A surface that mixes oily side chains with charged ones poses a double problem: a binder has to cover the greasy parts without stripping water from charges that it cannot pair. The site studied here, on a PARP catalytic domain-containing protein from Moraxellaceae, set leucines and aromatic rings among several lysines.

Target sequence: MIKEYEFQALGEENNYQQFPDEIETNNHILFHGTAEVNFENIKKQGFQPKADGKLSSISFAKKSSLALSYACAARNNLSPKGIIIMVDISNIKQECIVDQNFGIHLSPKFQPKIIGYCLVPENYKFK

Starting binder, a 90-residue miniprotein: SKEENLNRLINFTGEFQDPKLGVYLLKIFMYTGNFDVDTLKDFLKEKGVDKDKEYTEEEKKEILEDFVEWLKENTSVKDVEVDVDDIMNQ

All structures and binding outcomes were computer predictions, not measurements. Each round mutated the parent, meaning the best binder up to that point.

## Round 1: I10Y and G14Y

Both mutations fell in the binder's first helix, where Ile10 rested against target Ser65, Leu66 and Phe126, and Gly14 grazed Lys125 and Phe126. The pair was predicted to be very harmful and was dropped. No reliable bound arrangement emerged, perhaps because the tyrosines needed more room than this face offered.

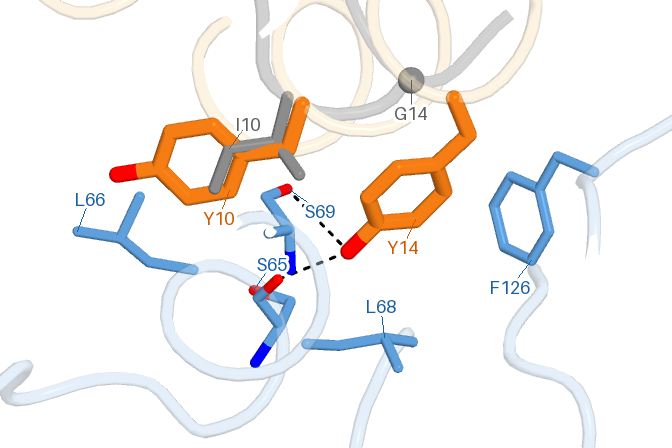
I10Y and G14Y near target Ser65, Leu66 and Phe126, with old side chains in gray, new ones in orange and target residues in blue. In every panel, a dashed line is a polar contact in that particular model; the text counts only contacts that most of the models share.

## Round 2: P19E

Pro19, in the binder's second helix, lay against target Ala73. With glutamate there, predicted binding was much stronger, and this design became the parent. Glu19 touched target Cys72 and Ala73 and formed salt bridges with Arg75 and Lys125, while binder Gly14 and Phe16 gained backbone hydrogen bonds to Lys125. Charge pairing may have contributed, but so may the removal of proline, whose ring constrains the backbone.

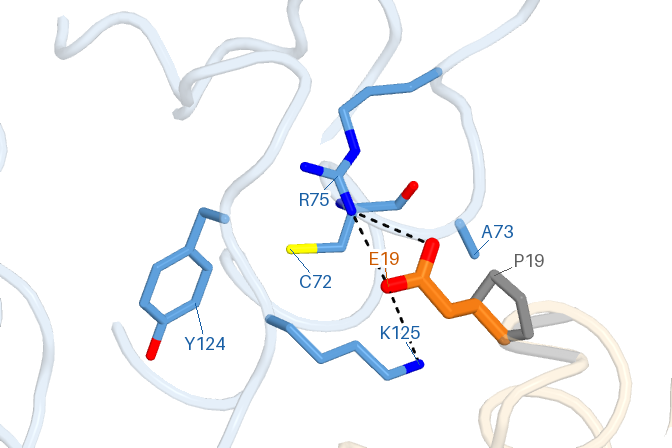
P19E beside target Cys72, Ala73, Arg75 and Lys125.

## Round 3: N7F and E19L

The binder's Asn7, in helix 1, only brushed target Lys63 and Ser65, while Glu19 paired with Arg75 and Lys125. The double mutant was predicted to bind worse and was set aside. Phe7 reached target Tyr16 and Leu19 still touched Cys72 and Ala73, but the salt bridges and the backbone hydrogen bonds to Lys125 disappeared. Added nonpolar contact apparently did not compensate, though neither mutation was tested alone.

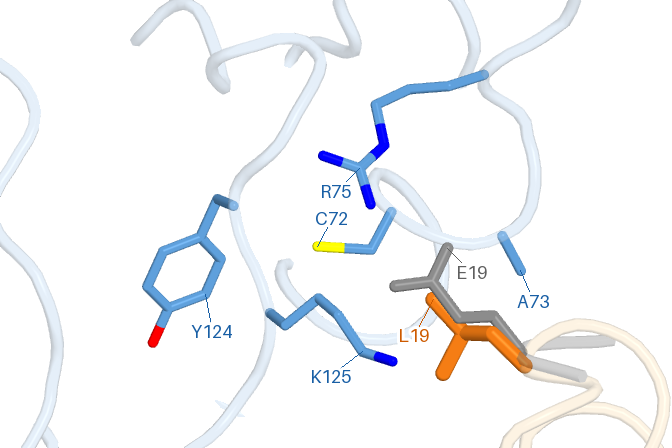
E19L beside target Cys72, Ala73, Arg75 and Lys125.

## Round 4: I10V and L26F

Binder Ile10 and Leu26, in helices 1 and 2, both contacted target Leu66. Predicted binding was sharply reduced, so the parent stayed. The shorter Val10 kept target Ser65 and Phe126 but lost Leu66. Phe26 still touched that leucine, whereas binder Met30 no longer did. Even conservative swaps seemed able to upset the fit around Leu66.

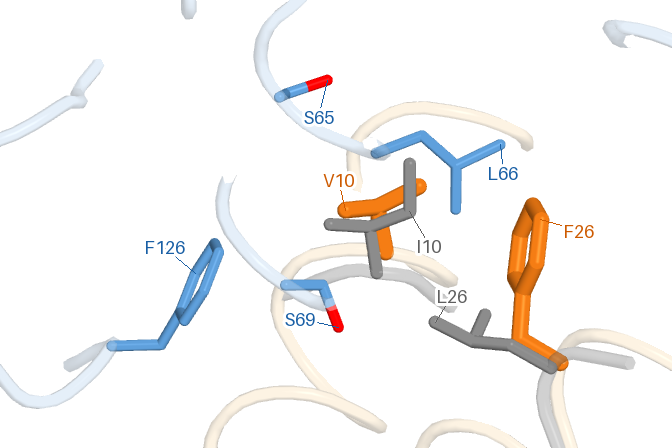
I10V and L26F around target Ser65, Leu66 and Phe126.

## Round 5: E3A and M30Y

Glu3, in binder helix 1, formed a salt bridge with target Lys63, and Met30, in helix 2, lay against Leu66 and Phe102. This variant was predicted to bind far worse and was discarded. Ala3 made no lasting contact. Tyr30 kept the methionine's partners and hydrogen-bonded to target Tyr70 and, through backbone, Asn101. The lost charge pair or the rigid ring could have been responsible.

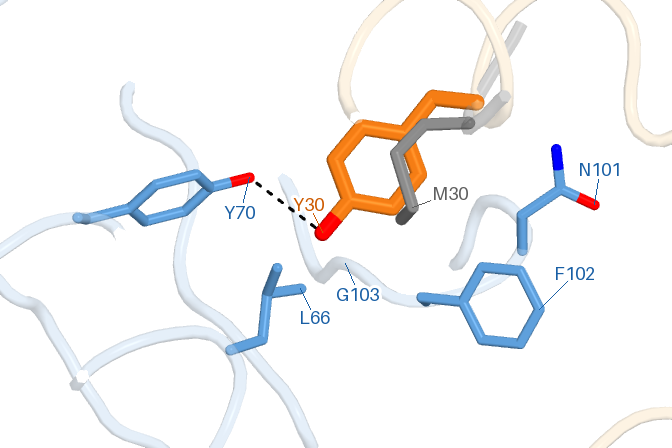
M30Y among target Leu66, Tyr70, Asn101 and Phe102.

## Round 6: V23W and Q90W

Val23, in binder helix 2, sat against target Ser69, Tyr70 and Ala73, and the C-terminal Gln90 skimmed Lys50. Predicted binding was much weaker, and neither tryptophan was kept. Trp23 additionally reached target Leu66, and Trp90 met His32, Ser59 and Tyr70. However, binder Ile10 lost target Leu66 and Glu19 lost Cys72, suggesting that the large rings gained contacts by displacing the binder.

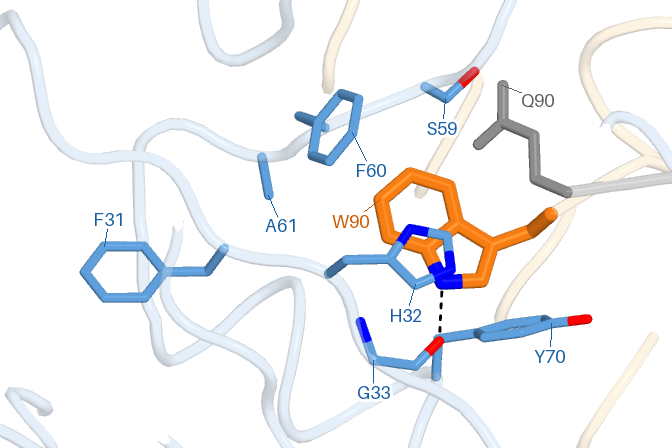
Q90W near target His32, Ser59 and Tyr70, with the old binder overlaid on the new pose.

## Round 7: K2L and E3K

At the start of binder helix 1, Lys2 leaned on target Phe102 and Glu3 paired with Lys63. Together the mutations were predicted to be highly harmful, and the parent stood. Leu2 retained Phe102, but Lys3 only grazed target Asn15 and Lys63. Replacing an attraction with like charges was a plausible cause, consistent with round 5, although Glu3 was never changed alone.

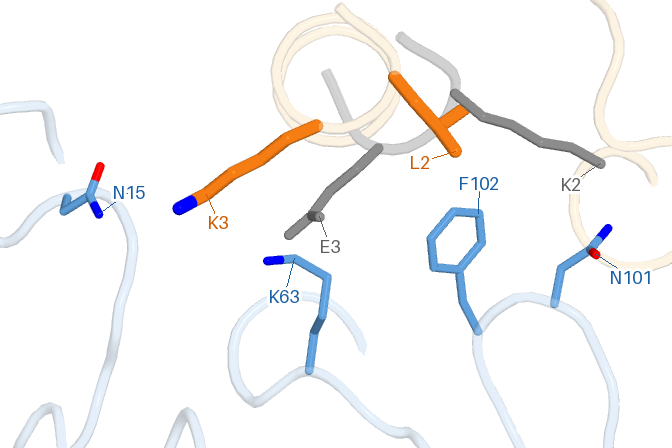
K2L and E3K near target Asn15, Lys63 and Phe102.

## Round 8: N11H and Y31E

Asn11, in binder helix 1, made glancing contact with target Tyr16 and Phe126, as Tyr31, in helix 2, did with Gln100. Predicted binding was improved, and both mutations passed into the new parent. His11 settled against target Lys127, while Glu31 was only marginally in touch with Asn101. The histidine ring may have covered the edge of the site better, but the credit could not be divided.

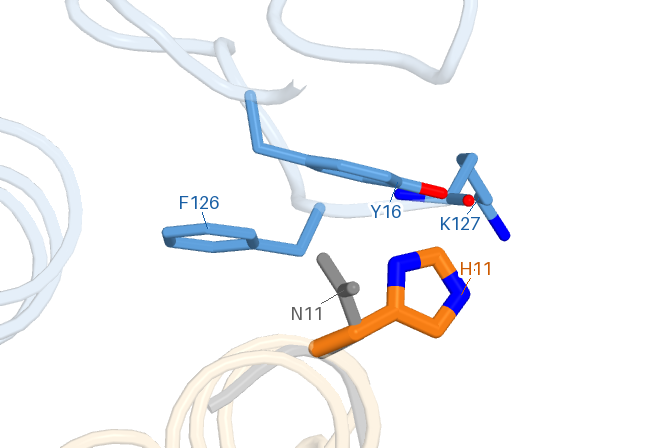
N11H beside target Tyr16, Phe126 and Lys127.

## Round 9: E19A and D86Q

Binder Glu19 still bridged to target Arg75 and Lys125, and Asp86, in helix 5, was barely within reach of Lys54. Predicted binding was essentially unchanged, so the parent was retained. Ala19 touched only target Ala73, and Gln86 met Leu55. The backbone hydrogen bond to target Lys125 shifted from binder Phe16 to Glu15. Unless other gains masked their loss, the salt bridges were dispensable, and round 2 may have owed more to removing proline.

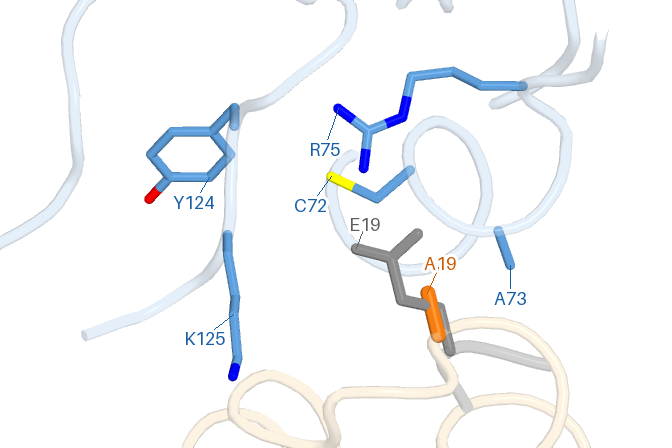
E19A beside target Ala73, Arg75 and Lys125.

## Round 10: I10H and E15Y

In binder helix 1, Ile10 lay on target Ser65, Leu66 and Phe126, while Glu15 lightly touched Lys125, Phe126 and Lys127. The variant was predicted to bind much worse and was abandoned. As in round 1, no trustworthy pose was found. Every replacement of Ile10 had accompanied a large loss, hinting at a snug nonpolar fit, though always alongside another mutation.

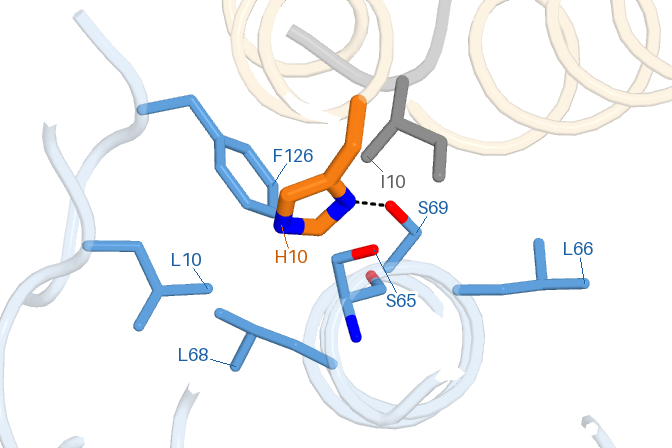
I10H near target Ser65, Leu66 and Phe126.

## Round 11: Q17N and K27P

The binder's loop residue Gln17 brushed target Lys125, and Lys27, in helix 2, lay along Tyr70. Predicted binding was weaker, leaving the parent in place. Asn17 remained peripheral, and Pro27 kept little contact with the tyrosine. Proline was the likelier culprit, since it removed a long side chain and tends to distort helices.

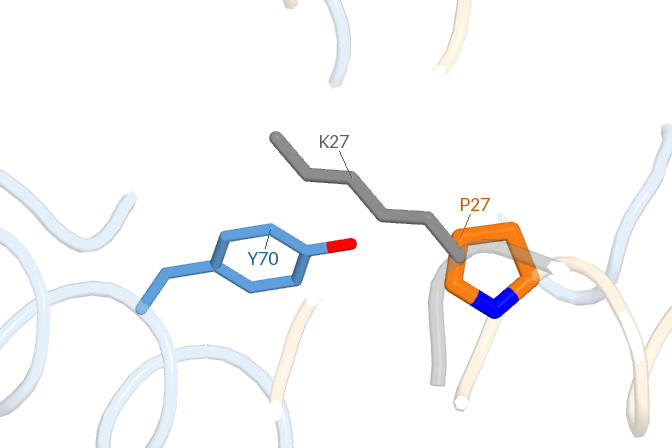
K27P beside target Tyr70.

## Round 12: Q17R

Binder Gln17, on the fringe of target Lys125, was next changed alone. The mutation was predicted to be harmless but brought no gain, and it was not adopted. Arg17 stayed equally marginal, probably exposed enough to water to tolerate a nearby positive charge.

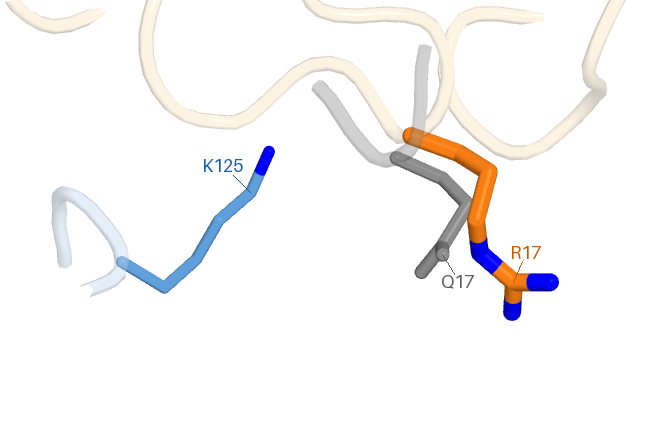
Q17R near target Lys125.

## Round 13: L6K and Q90E

Leu6, in binder helix 1, contacted target Lys63 and Phe102, and Gln90 made a backbone hydrogen bond with Lys50. Predicted binding was reduced, and the pair was rejected. Lys6 kept Phe102 but lost Lys63, while Glu90 merely skirted target Lys50 and Leu55. A positive charge may have suited this spot beside a target lysine poorly.

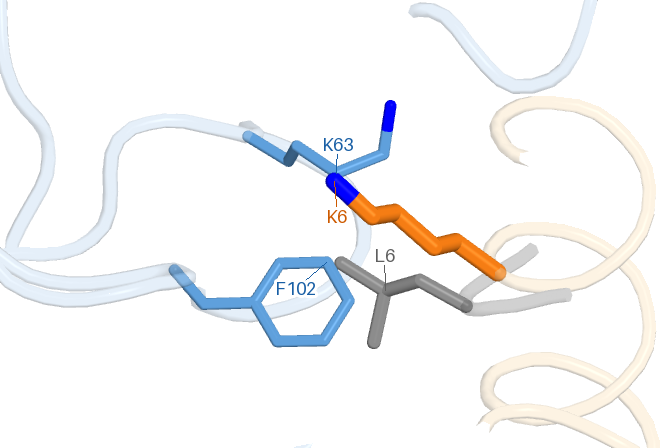
L6K beside target Lys63 and Phe102.

## Round 14: F29A and Q90N

Phe29, in binder helix 2, touched target Phe102, and Gln90 had its backbone hydrogen bond to Lys50. The design was predicted to bind about as well as the parent, which was kept. Ala29 made no persistent contact, and Asn90 lost the hydrogen bond. Neither interaction seemed essential, which pointed to L6K as the likelier problem in round 13.

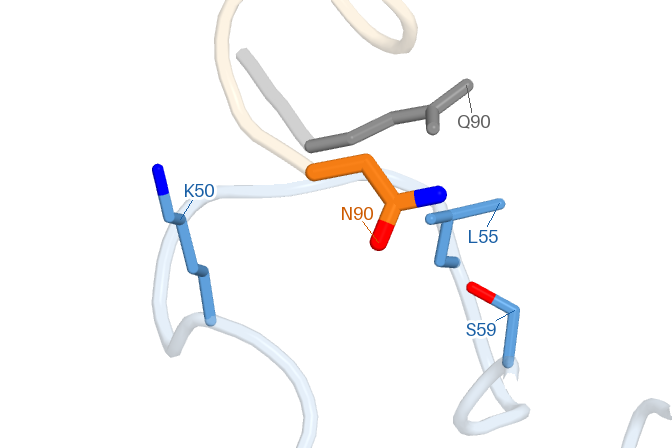
Q90N near target Lys50, Leu55 and Ser59.

## Round 15: D86E

Asp86, in binder helix 5, only grazed target Lys54. Lengthening it left predicted binding about the same, and the parent remained. Glu86 reached target Leu55, while binder Gln90 lost its hydrogen bond to Lys50. This end of the binder appeared able to trade contacts with little consequence.

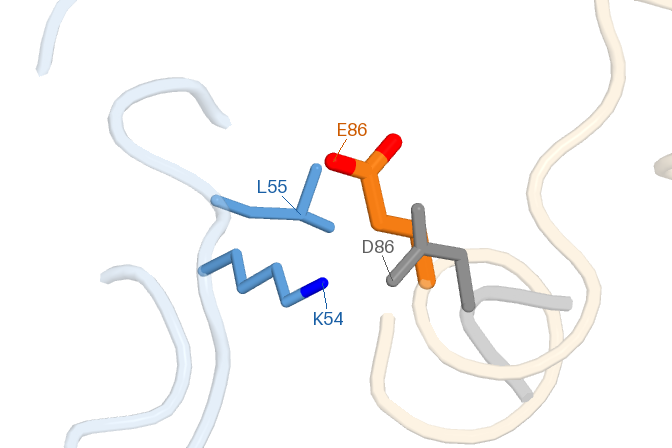
D86E near target Lys54 and Leu55.

## Round 16: L6F and N7I

In binder helix 1, Leu6 lay against target Lys63 and Phe102, and Asn7 now hydrogen-bonded to Lys63. The pair was predicted to be helpful, and the design became the parent. Phe6 kept the leucine's partners and added target Leu66, while Ile7 exchanged the hydrogen bond for contact with Tyr16. Broader nonpolar coverage probably helped. Phe7 had also reached Tyr16 in round 3, however, so that contact alone did not ensure a gain.

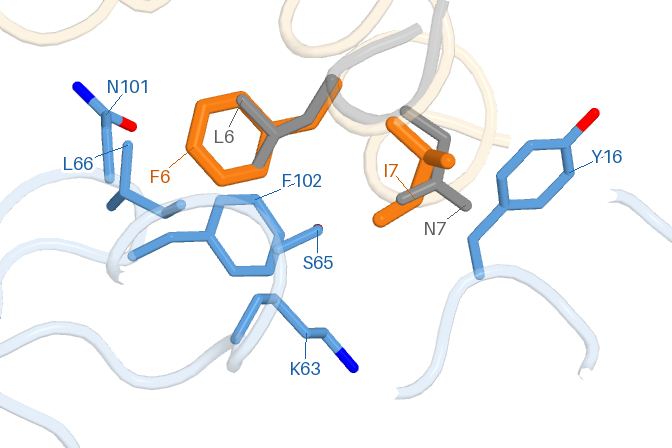
L6F and N7I among target Tyr16, Lys63, Leu66 and Phe102.

## Round 17: F29A

In this parent, Phe29 of binder helix 2 had no sustained contact with the target. Trimming it to alanine was predicted to be harmless, with no advantage, and the mutation was not kept. Ala29 likewise stayed clear of the target, supporting the inference that the ring contributed little to the interface.

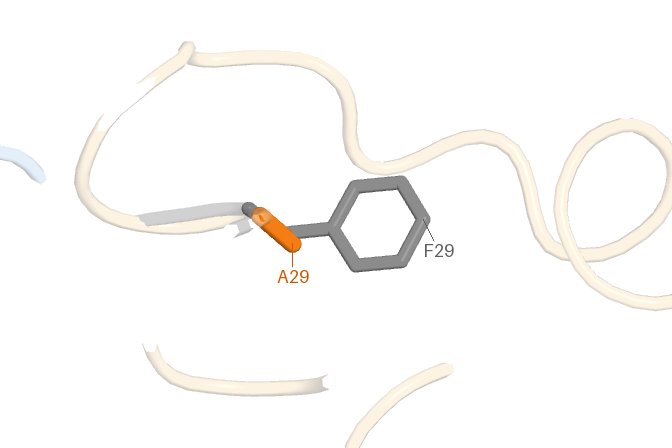
F29A, with no target residue near enough to be drawn.

## What the predictions favored

The best design came from round 16 and carried L6F, N7I, N11H, P19E and Y31E. It was predicted to bind far better than the starting binder, with a confidently modelled interface.

Final sequence: SKEENFIRLIHFTGEFQDEKLGVYLLKIFMETGNFDVDTLKDFLKEKGVDKDKEYTEEEKKEILEDFVEWLKENTSVKDVEVDVDDIMNQ

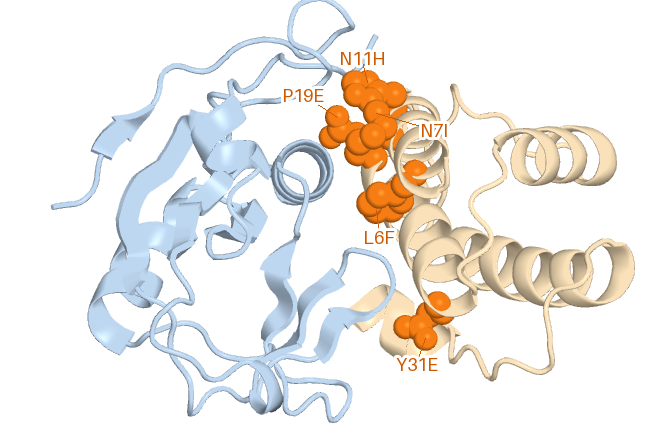
The final complex, with the target in pale blue, the binder in pale orange and side chains that differ from the start as orange spheres.

The predictions favored a closely fitted nonpolar core, with binder Phe6, Ile10, Leu26 and Met30 surrounding target Leu66. Beside it, binder Ile7 and His11 covered target Tyr16, and the compact Val23 and long Lys27 lay against Tyr70. At the rim, they favored an acid at binder position 3, facing target Lys63, and backbone hydrogen bonding to Lys125. Binder Glu31 reached target Gln100 in the final model. Glutamate at binder position 19 clearly outperformed proline, though alanine also appeared to serve. Binder positions 17, 29 and 86 tolerated the changes tried, apart from Q17N, which was confounded by its proline partner.

Most warnings came from paired mutations and so remained inferences. The predictions argued against replacing binder Ile10, crowding positions 14, 23, 26 or 30 with large rings, putting proline in helix 2, and placing positive charge at positions 3 or 6 beside target Lys63.